The starting design was a helical minibinder of 80 residues, set against a bacterial rhodanese domain-containing protein. Its third helix supplied most of the interface, with some support from the first. All structures and outcomes described here were predicted by computer, and none was tested by experiment.

Target sequence: MSNLEQLAYYQKKLSFEADSWDLYLALNAGENIVVVDGRSEEAYQREHIPGAINLPHKALCFNNTAELDKSKVYICYCDGIGCNGSTKTAMKLLTLGFQVKELIGGLDWWKRDGYATEGHQGRDGTPVSCGC

Starting binder sequence: SHLSREEEAELGREIAAVVKYMVRQVVARGPPQRYVQGFERLIAEADRAIAEGDNLGTRETLMDILQLIDEAEDEIAAAQ

Predicted structure:
């Protein structure tokens, strides 16, 4: 792999991914984004990022996304680094014609960075403004 | 963002190429034959939709292939 190819890879990585800090800033700035929880409904109900919608990647289809606004950027997450569910969610949403990014570190790093969560086991933390 | 009809068609062809590569990788792992037959049928369906300029049908069929890939991967993992 040439140095130029490797540089292009890192630039794409920065373009297609967001970390918890990036997401926090984007939500509070009112950017045109939607946070997507690609986990099961049970996991979502238990605890999720404030304002996230739940689109379990195994159930993603044209019908359950037909009402979603394609002008928005959909930032997909799963539990964390060991979970490929965010990548699968992102690939499926991209296939359906949506703009996507992945949230690196998922819910695990969101919580580790001290941000608030919602759900049955939601917790207090640094509040975010969401479009919910 | 709005893609033109031709931009949509080009994206569909590009996604189809990636999805077909993924199918080849899954098939190489030896899933049950019903998945191989399912992939063949859905790929033919996607190719037909692309040839007809049916952008919606292309995206729907590519999604069906991605769902079948998930099922095949789960089956392979369960057999290990």
């Amino acid at each position: 792999m040439s140095n130029l190819e490797q540089l292009a890879y890192y630039q794409k990585k920065l373009s297609f991914e967001a970390d918890s800090w990036d997401l926090y800033l984007a939500l509070n700035a009112g950017e045109n984004i939607v946070v997507v929880d690609g986990r099961s409904e049970e996991a979502y109900q238990r605890e999720h990022i404030p304002g996230a919608i739940n689109l379990p990647h195994k159930a993603l289809c044209f019908n359950n996304t037909a009402e979603l606004d394609k002008s928005k950027v959909y930032i997909c997450y799963c539990d964390g680094i060991g979970c490929n569910g965010s990548t699968k969610t992102a690939m499926k949403l991209l296939t359906l014609g949506f703009q996507v990014k992945e949230l690196i570190g998922g819910l695990d790093w969101w919580k580790r960075d001290g941000y608030a969560t919602e759900g049955h086991q939601g917790r207090d933390g640094t509040p975010v403004s969401c479009g919910c | 963002s709005h893609l033109s009809r031709e931009e949509e068609a080009e994206l569909g062809r590009e996604i189809a190429a990636v999805v077909k590569y993924m199918v080849r990788q899954v098939v190489a792992r030896g899933p049950p034959q019903r998945y191989v037959q399912g992939f063949e049928r859905l790929i033919a369906e996607a190719d037909r939709a692309i040839a007809e300029g049916d952008n919606l049908g292309t995206r729907e069929t590519l999604m069906d292939i991605l769902q079948l890939i998930d099922e095949a991967e789960d089956e392979i993992a369960a057999a290990q």

At the center, binder Met63 lay against target Leu60, Lys92, Thr95 and Leu96. Around it, binder Leu56 rested on target Phe62, binder Leu66 on target Lys92 and Thr95, and binder Ile15 and Met22 on target Thr95 and Met91, respectively. The binder's Arg59 and Gln67 hydrogen-bonded to the target backbone, while its Asp70, Glu73 and Asp74 faced a group of target lysines. Each candidate was made by substitution in the best binder so far, called the parent sequence.

The first candidate had asparagine in place of Arg59 and tryptophan in place of Gln67. The arginine had bonded to the backbone of target Thr95, and the glutamine to target Lys92 and the backbone of target Leu60. This form was predicted to grip the target far less tightly. It had no reliable placement, so lost hydrogen bonds and crowding by tryptophan were only possible explanations.

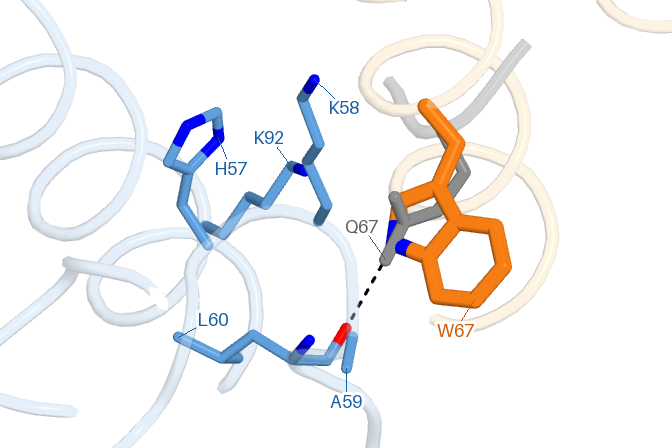
Tryptophan (orange, new) in place of binder Gln67 (gray, old), with target His57, Lys58, Leu60 and Lys92 in blue. Here and below, any dashes link polar atoms that lie close in one sampled model; only those that persist from model to model count as bonds in the text.

Methionine in place of Gln67 and phenylalanine in place of Asp74 altered the same hydrogen-bonding position and a salt bridge to target Lys58. Together they yielded a much looser binder in the prediction. The binding arrangement was uncertain, perhaps because neither nonpolar side chain could reproduce those polar interactions.

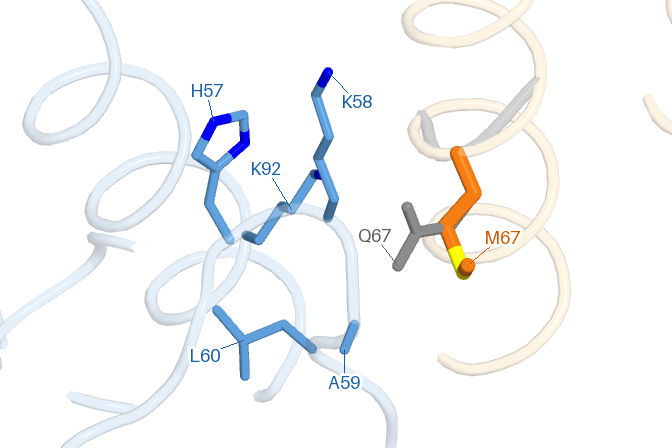
Methionine in place of binder Gln67, laid onto the earlier design's pose, with target Lys58, Leu60 and Lys92.

Next came asparagine in place of both Glu14, which had no steady target contact, and Gln67, the partner of target Leu60 and Lys92. The complex was expected to be tighter, and this candidate became the parent sequence. Binder Asn67 kept the glutamine's hydrogen bonds, while Asn14 remained unengaged. Binder Glu60 now leaned on target Phe62, and binder Asp70 on target Lys88. The shorter amide may have let the helix settle closer, although the two substitutions were not tested separately.

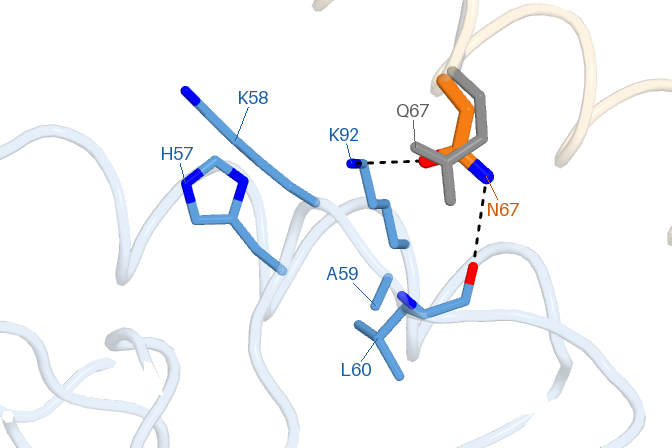
Asparagine in place of binder Gln67, with target Lys58, Leu60 and Lys92.

Tryptophan was then put in place of Asn67, which held those hydrogen bonds, and isoleucine in place of Glu73, which formed a salt bridge with target Lys88. The computed outcome for binding was a steep decline, with no dependable structure for the complex. Excess bulk beside the target loop, loss of the charge pair, or both could have been responsible.

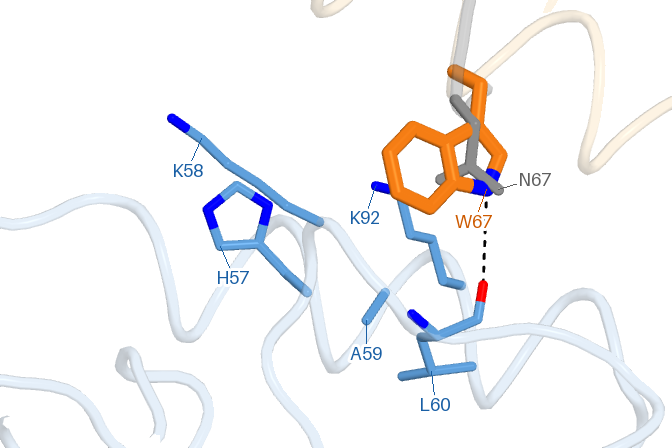
Tryptophan in place of binder Asn67, with target Lys58, Leu60 and Lys92.

Histidine in place of Asn67 changed only the residue bonded to target Leu60 and Lys92. It was predicted to favor complex formation strongly and was carried forward. His67 kept the bond to the Leu60 backbone and lay against target Lys58 and Lys92, though it no longer hydrogen-bonded to the latter. Binder Arg59 gained packing against target Phe62 and Thr95, while binder Met22 left target Met91. The imidazole ring probably suited this site because it combines a hydrogen-bonding nitrogen with a compact, flat surface for the lysine chains to rest on.

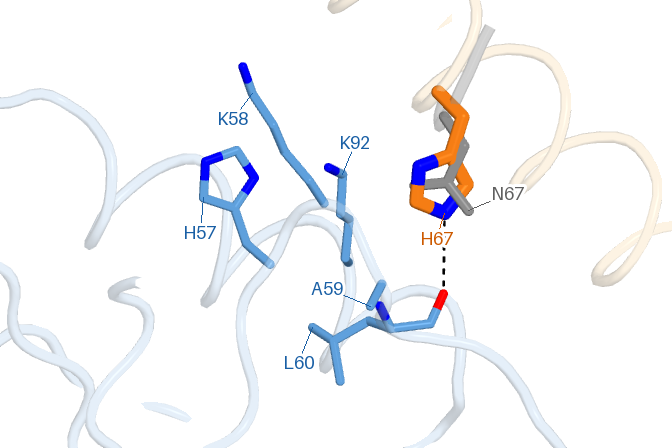
Histidine in place of binder Asn67, with target Lys58, Leu60 and Lys92.

Another candidate had arginine in place of Leu62, which only grazed target Thr95, and valine in place of Asp70, which formed salt bridges with target Lys88 and Lys92. Predicted affinity was severely compromised, and no trustworthy binding mode emerged. Valine could not have balanced the lysines' charge, and the arginine may have added repulsion.

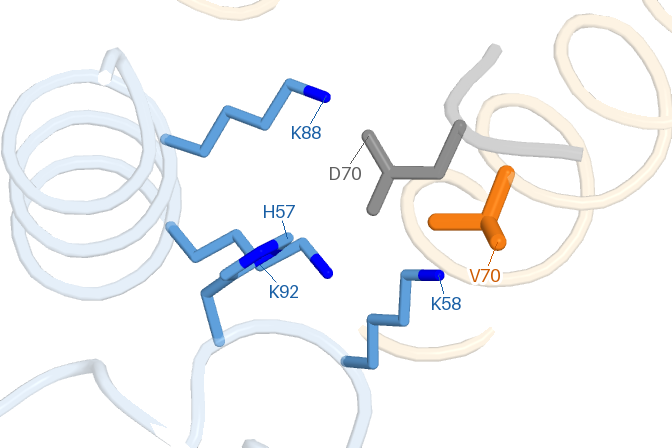
Valine in place of binder Asp70, with target Lys58, Lys88 and Lys92.

Tryptophan in place of Asp70, the partner of those two lysines, was tried alone. This form was modelled as gripping the target far less tightly, and its position could not be established. Here the loss belonged to a single substitution, suggesting that the site needed a negative charge, a small side chain, or both.

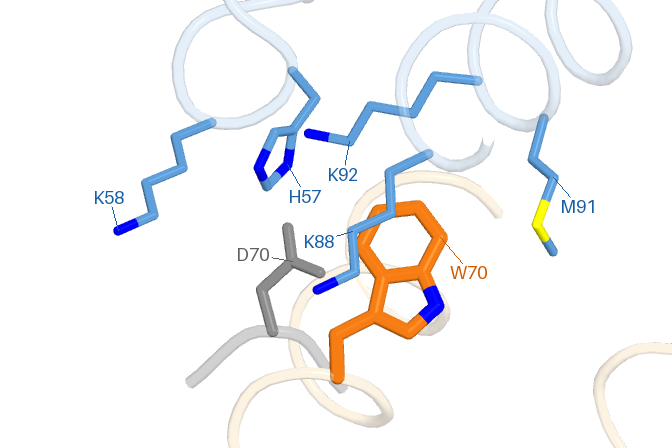
Tryptophan in place of binder Asp70, with target Lys58, Lys88, Met91 and Lys92.

Arginine in place of Glu60, which rested on target Phe62, was combined with proline in place of the lysine-bridging Asp70. The pair yielded a much looser predicted binder with no settled orientation. Proline removes the charge and tends to disrupt a helix, so it offered a plausible cause, but the arginine's effect could not be separated.

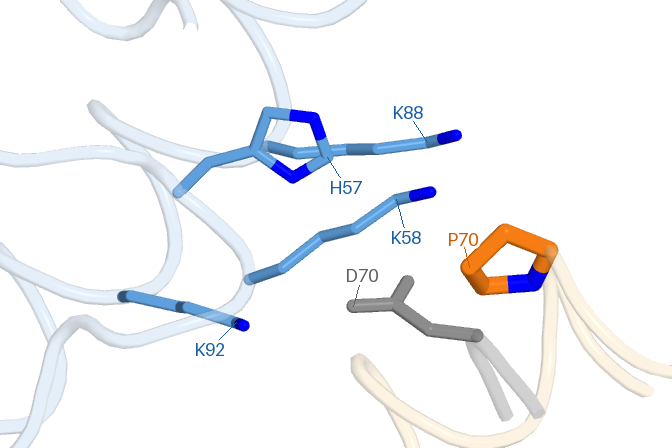
Proline in place of binder Asp70, with target Lys58, Lys88 and Lys92.

Aspartate in place of Asn55, which had no lasting target contact, then accompanied arginine in place of Glu60, beside target Phe62. The complex was predicted to be tighter, and both substitutions entered the parent sequence. Arg60 lay against Phe62, Asp55 found no partner, and binder Val18 gained contact with target Met91. Arginine's flat, positive end group can interact well with an aromatic ring, which may have helped. The result also pointed to proline as the main problem in the preceding candidate.

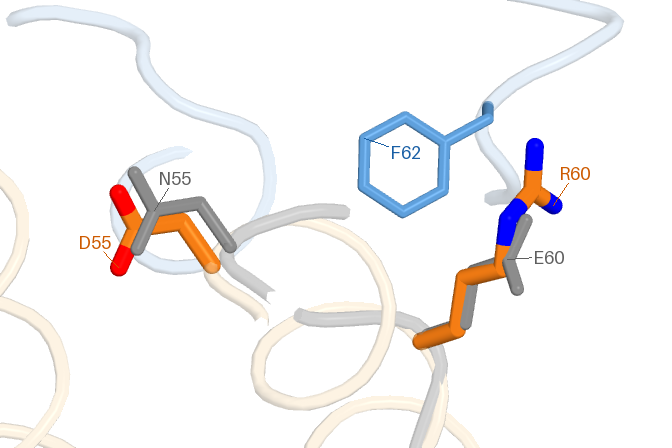
Arginine in place of binder Glu60 and aspartate in place of binder Asn55, with target Phe62.

Phenylalanine was put in place of His67, which bonded to the backbone of target Leu60, and tyrosine in place of Asp70, which paired with target Lys88 and Lys92. Computed binding declined sharply, leaving the contacts unresolved. Phenylalanine retained a ring but could not supply histidine's hydrogen bond, and tyrosine lacked aspartate's charge; either loss may have mattered.

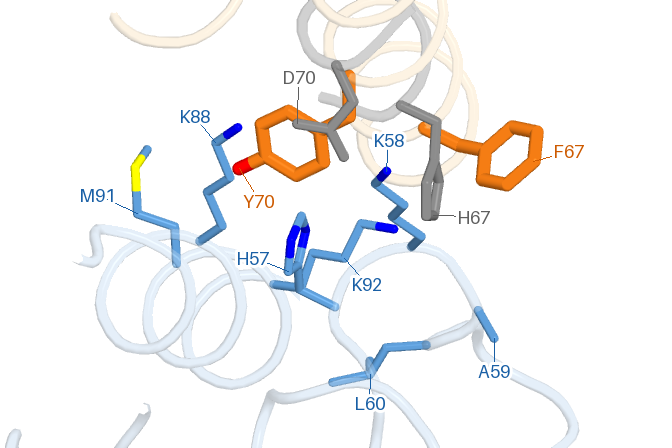
Phenylalanine in place of binder His67 and tyrosine in place of binder Asp70, with target Lys58, Leu60, Lys88 and Lys92.

Valine in place of Leu11 and asparagine in place of Asp55 changed two residues without steady target contacts. They were predicted to leave complex formation essentially unaffected and were not kept. Neither new residue engaged the target. The tolerated reversal at binder position 55 hinted that Arg60 explained the earlier gain, although the accompanying valine prevented a clean test.

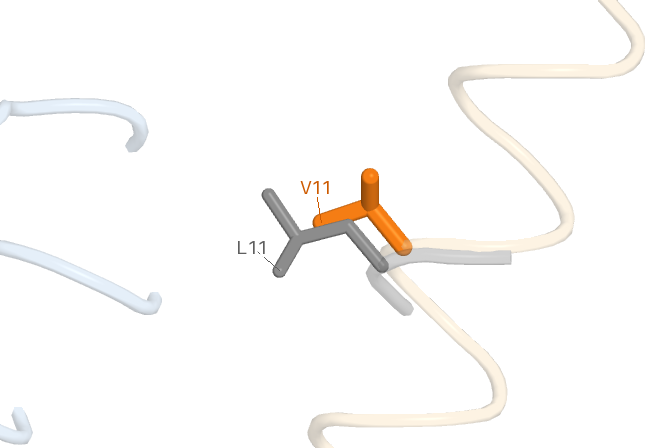
Valine in place of binder Leu11, with no target residue near enough to draw.

Asparagine in place of Met63 came with tyrosine in place of Glu73. The methionine had nestled among target Leu60, Lys92, Thr95 and Leu96, and the glutamate had paired with target Lys88. Modelled affinity was greatly reduced. Asn63 reached only Leu96, Tyr73 made no stable contact, and binder Arg59 lost its backbone hydrogen bond. A short polar residue probably filled the largely nonpolar site poorly, and new contacts from binder Met22 and Leu66 apparently could not offset the combined losses.

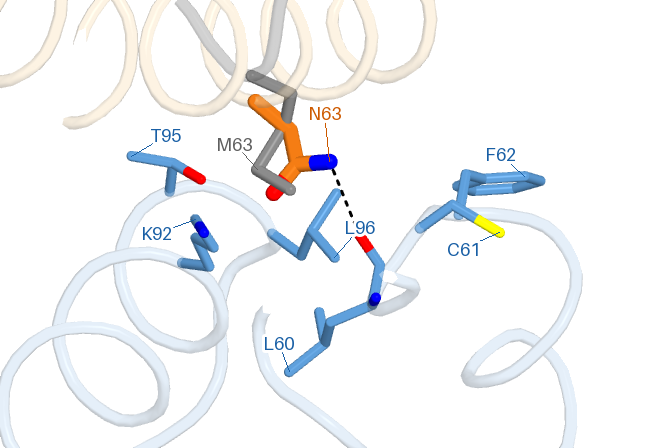
Asparagine in place of binder Met63, with target Leu60, Lys92, Thr95 and Leu96.

Leucine in place of Arg59 and phenylalanine in place of His67 replaced the residues bonded to the target backbone at Thr95 and Leu60, respectively. This form was expected to grip much less tightly, and it could not be placed with confidence. Nonpolar packing seemed a poor replacement for directional hydrogen bonds at one or both sites.

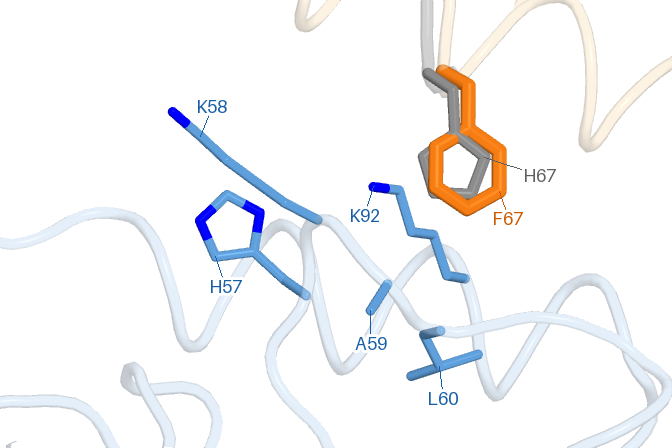
Phenylalanine in place of binder His67, with target Lys58, Leu60 and Lys92.

Glutamate in place of Arg24, in the first helix, and serine in place of Pro32, in a loop, involved no regular contact with the target. They yielded a binder computed to be about equivalent to the parent sequence, which was retained. Both positions stayed out of the interface, probably explaining their tolerance.

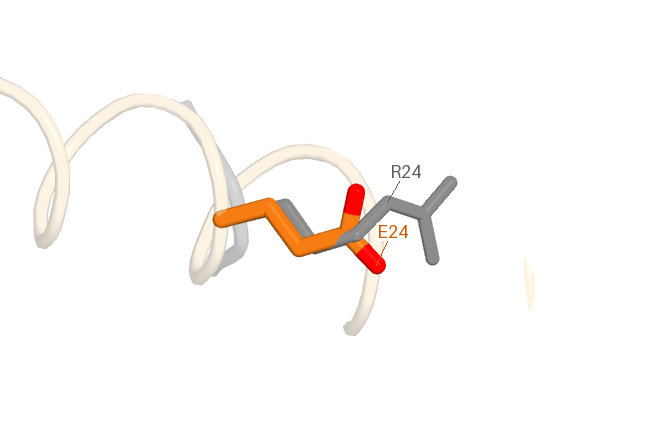
Glutamate in place of binder Arg24, with no target residue near enough to draw.

Glycine in place of Arg59, which contacted target Phe62 and Thr95, was paired with histidine in place of Asp70, which bridged target Lys88 and Lys92. The predicted complex was far looser and its geometry doubtful. Glycine has no side chain to make the arginine's contacts, and histidine is not anionic, so both may have contributed.

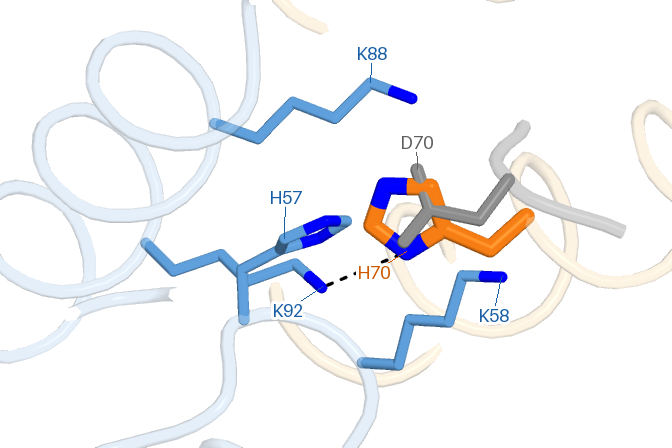
Histidine in place of binder Asp70, with target Lys58, Lys88 and Lys92.

Alanine was put in place of Val19, which brushed target Met91, and arginine in place of Glu73, the partner of target Lys88. The outcome for predicted binding was a large decline. Ala19 made no steady contact, and target Met91 exchanged binder Val18 for Met22 and Leu66. Binder Arg73 brought a positive charge close to Lys88, making repulsion a likely contributor.

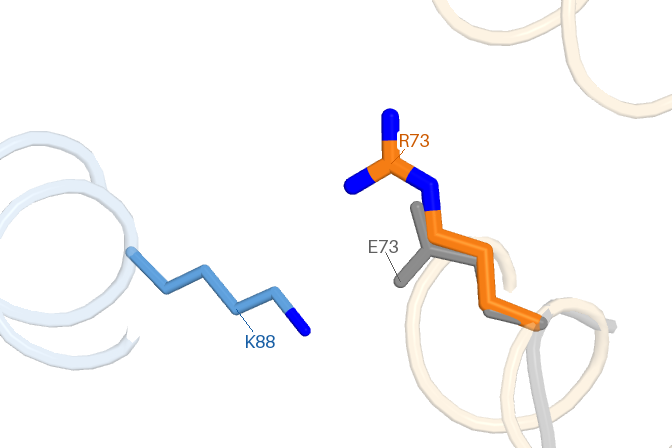
Arginine in place of binder Glu73, with target Lys88.

Proline in place of Arg60 and serine in place of Asp74 altered the partners of target Phe62 and Lys58, respectively. They were predicted to disfavor complex formation strongly. Pro60 scarcely reached Phe62, binder Leu56 and Arg59 also lost that ring, and Ser74 did not engage Lys58. Proline may have distorted one end of the binding helix while serine released the other.

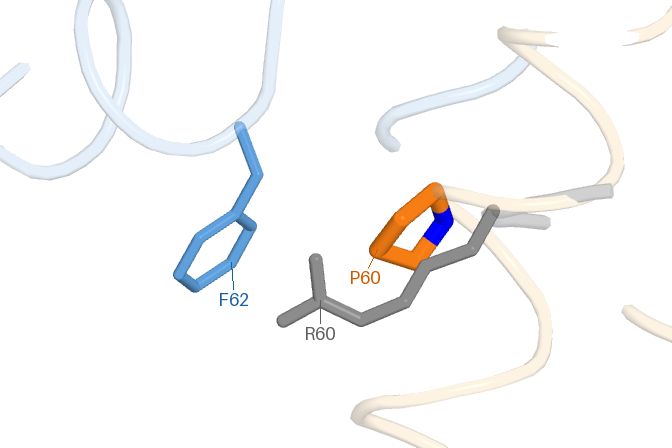
Proline in place of binder Arg60, with target Phe62.

The best design overall carried asparagine in place of Glu14, aspartate in place of Asn55, arginine in place of Glu60 and histidine in place of Gln67. It was predicted to bind far better than the starting design, with a confidently modelled interface.

Final binder sequence: SHLSREEEAELGRNIAAVVKYMVRQVVARGPPQRYVQGFERLIAEADRAIAEGDDLGTRRTLMDILHLIDEAEDEIAAAQ

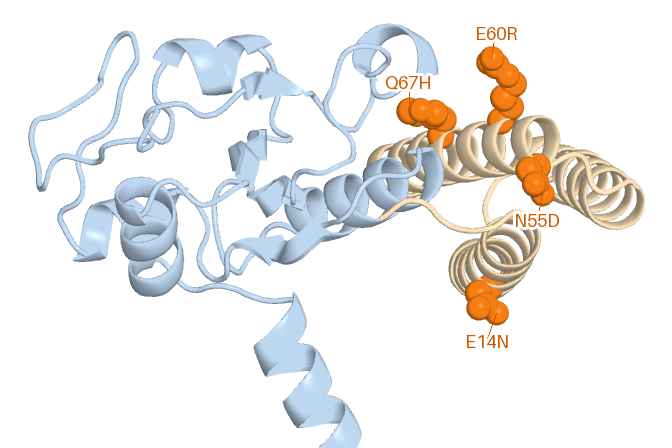
The final complex, with the target pale blue, the binder pale orange and the side chains that differ from the start as orange spheres.

Taken together, the predictions favored a binder helix with a nonpolar center, Met63 supported by Leu66, against the target patch of Leu60, Lys92, Thr95 and Leu96. At one end, they favored binder Leu56, Arg59 and Arg60 around target Phe62, with Arg59 also bonding to the backbone of target Thr95. At the other, they favored acidic residues at binder positions 70, 73 and 74, facing target Lys58, Lys88 and Lys92. Binder position 67 was best served by histidine, which both packed against lysines and bonded to the backbone of target Leu60. Binder Ile15 and Val18 added nonpolar support from the first helix.

The predictions disfavored every candidate that gave up one of those three acids, put a large nonpolar residue at position 67, replaced Arg59 or Met63, or introduced proline into the binding helix. Most of these warnings came from paired substitutions, so the firmest preferences were the two tested alone: histidine at position 67 and retention of Asp70.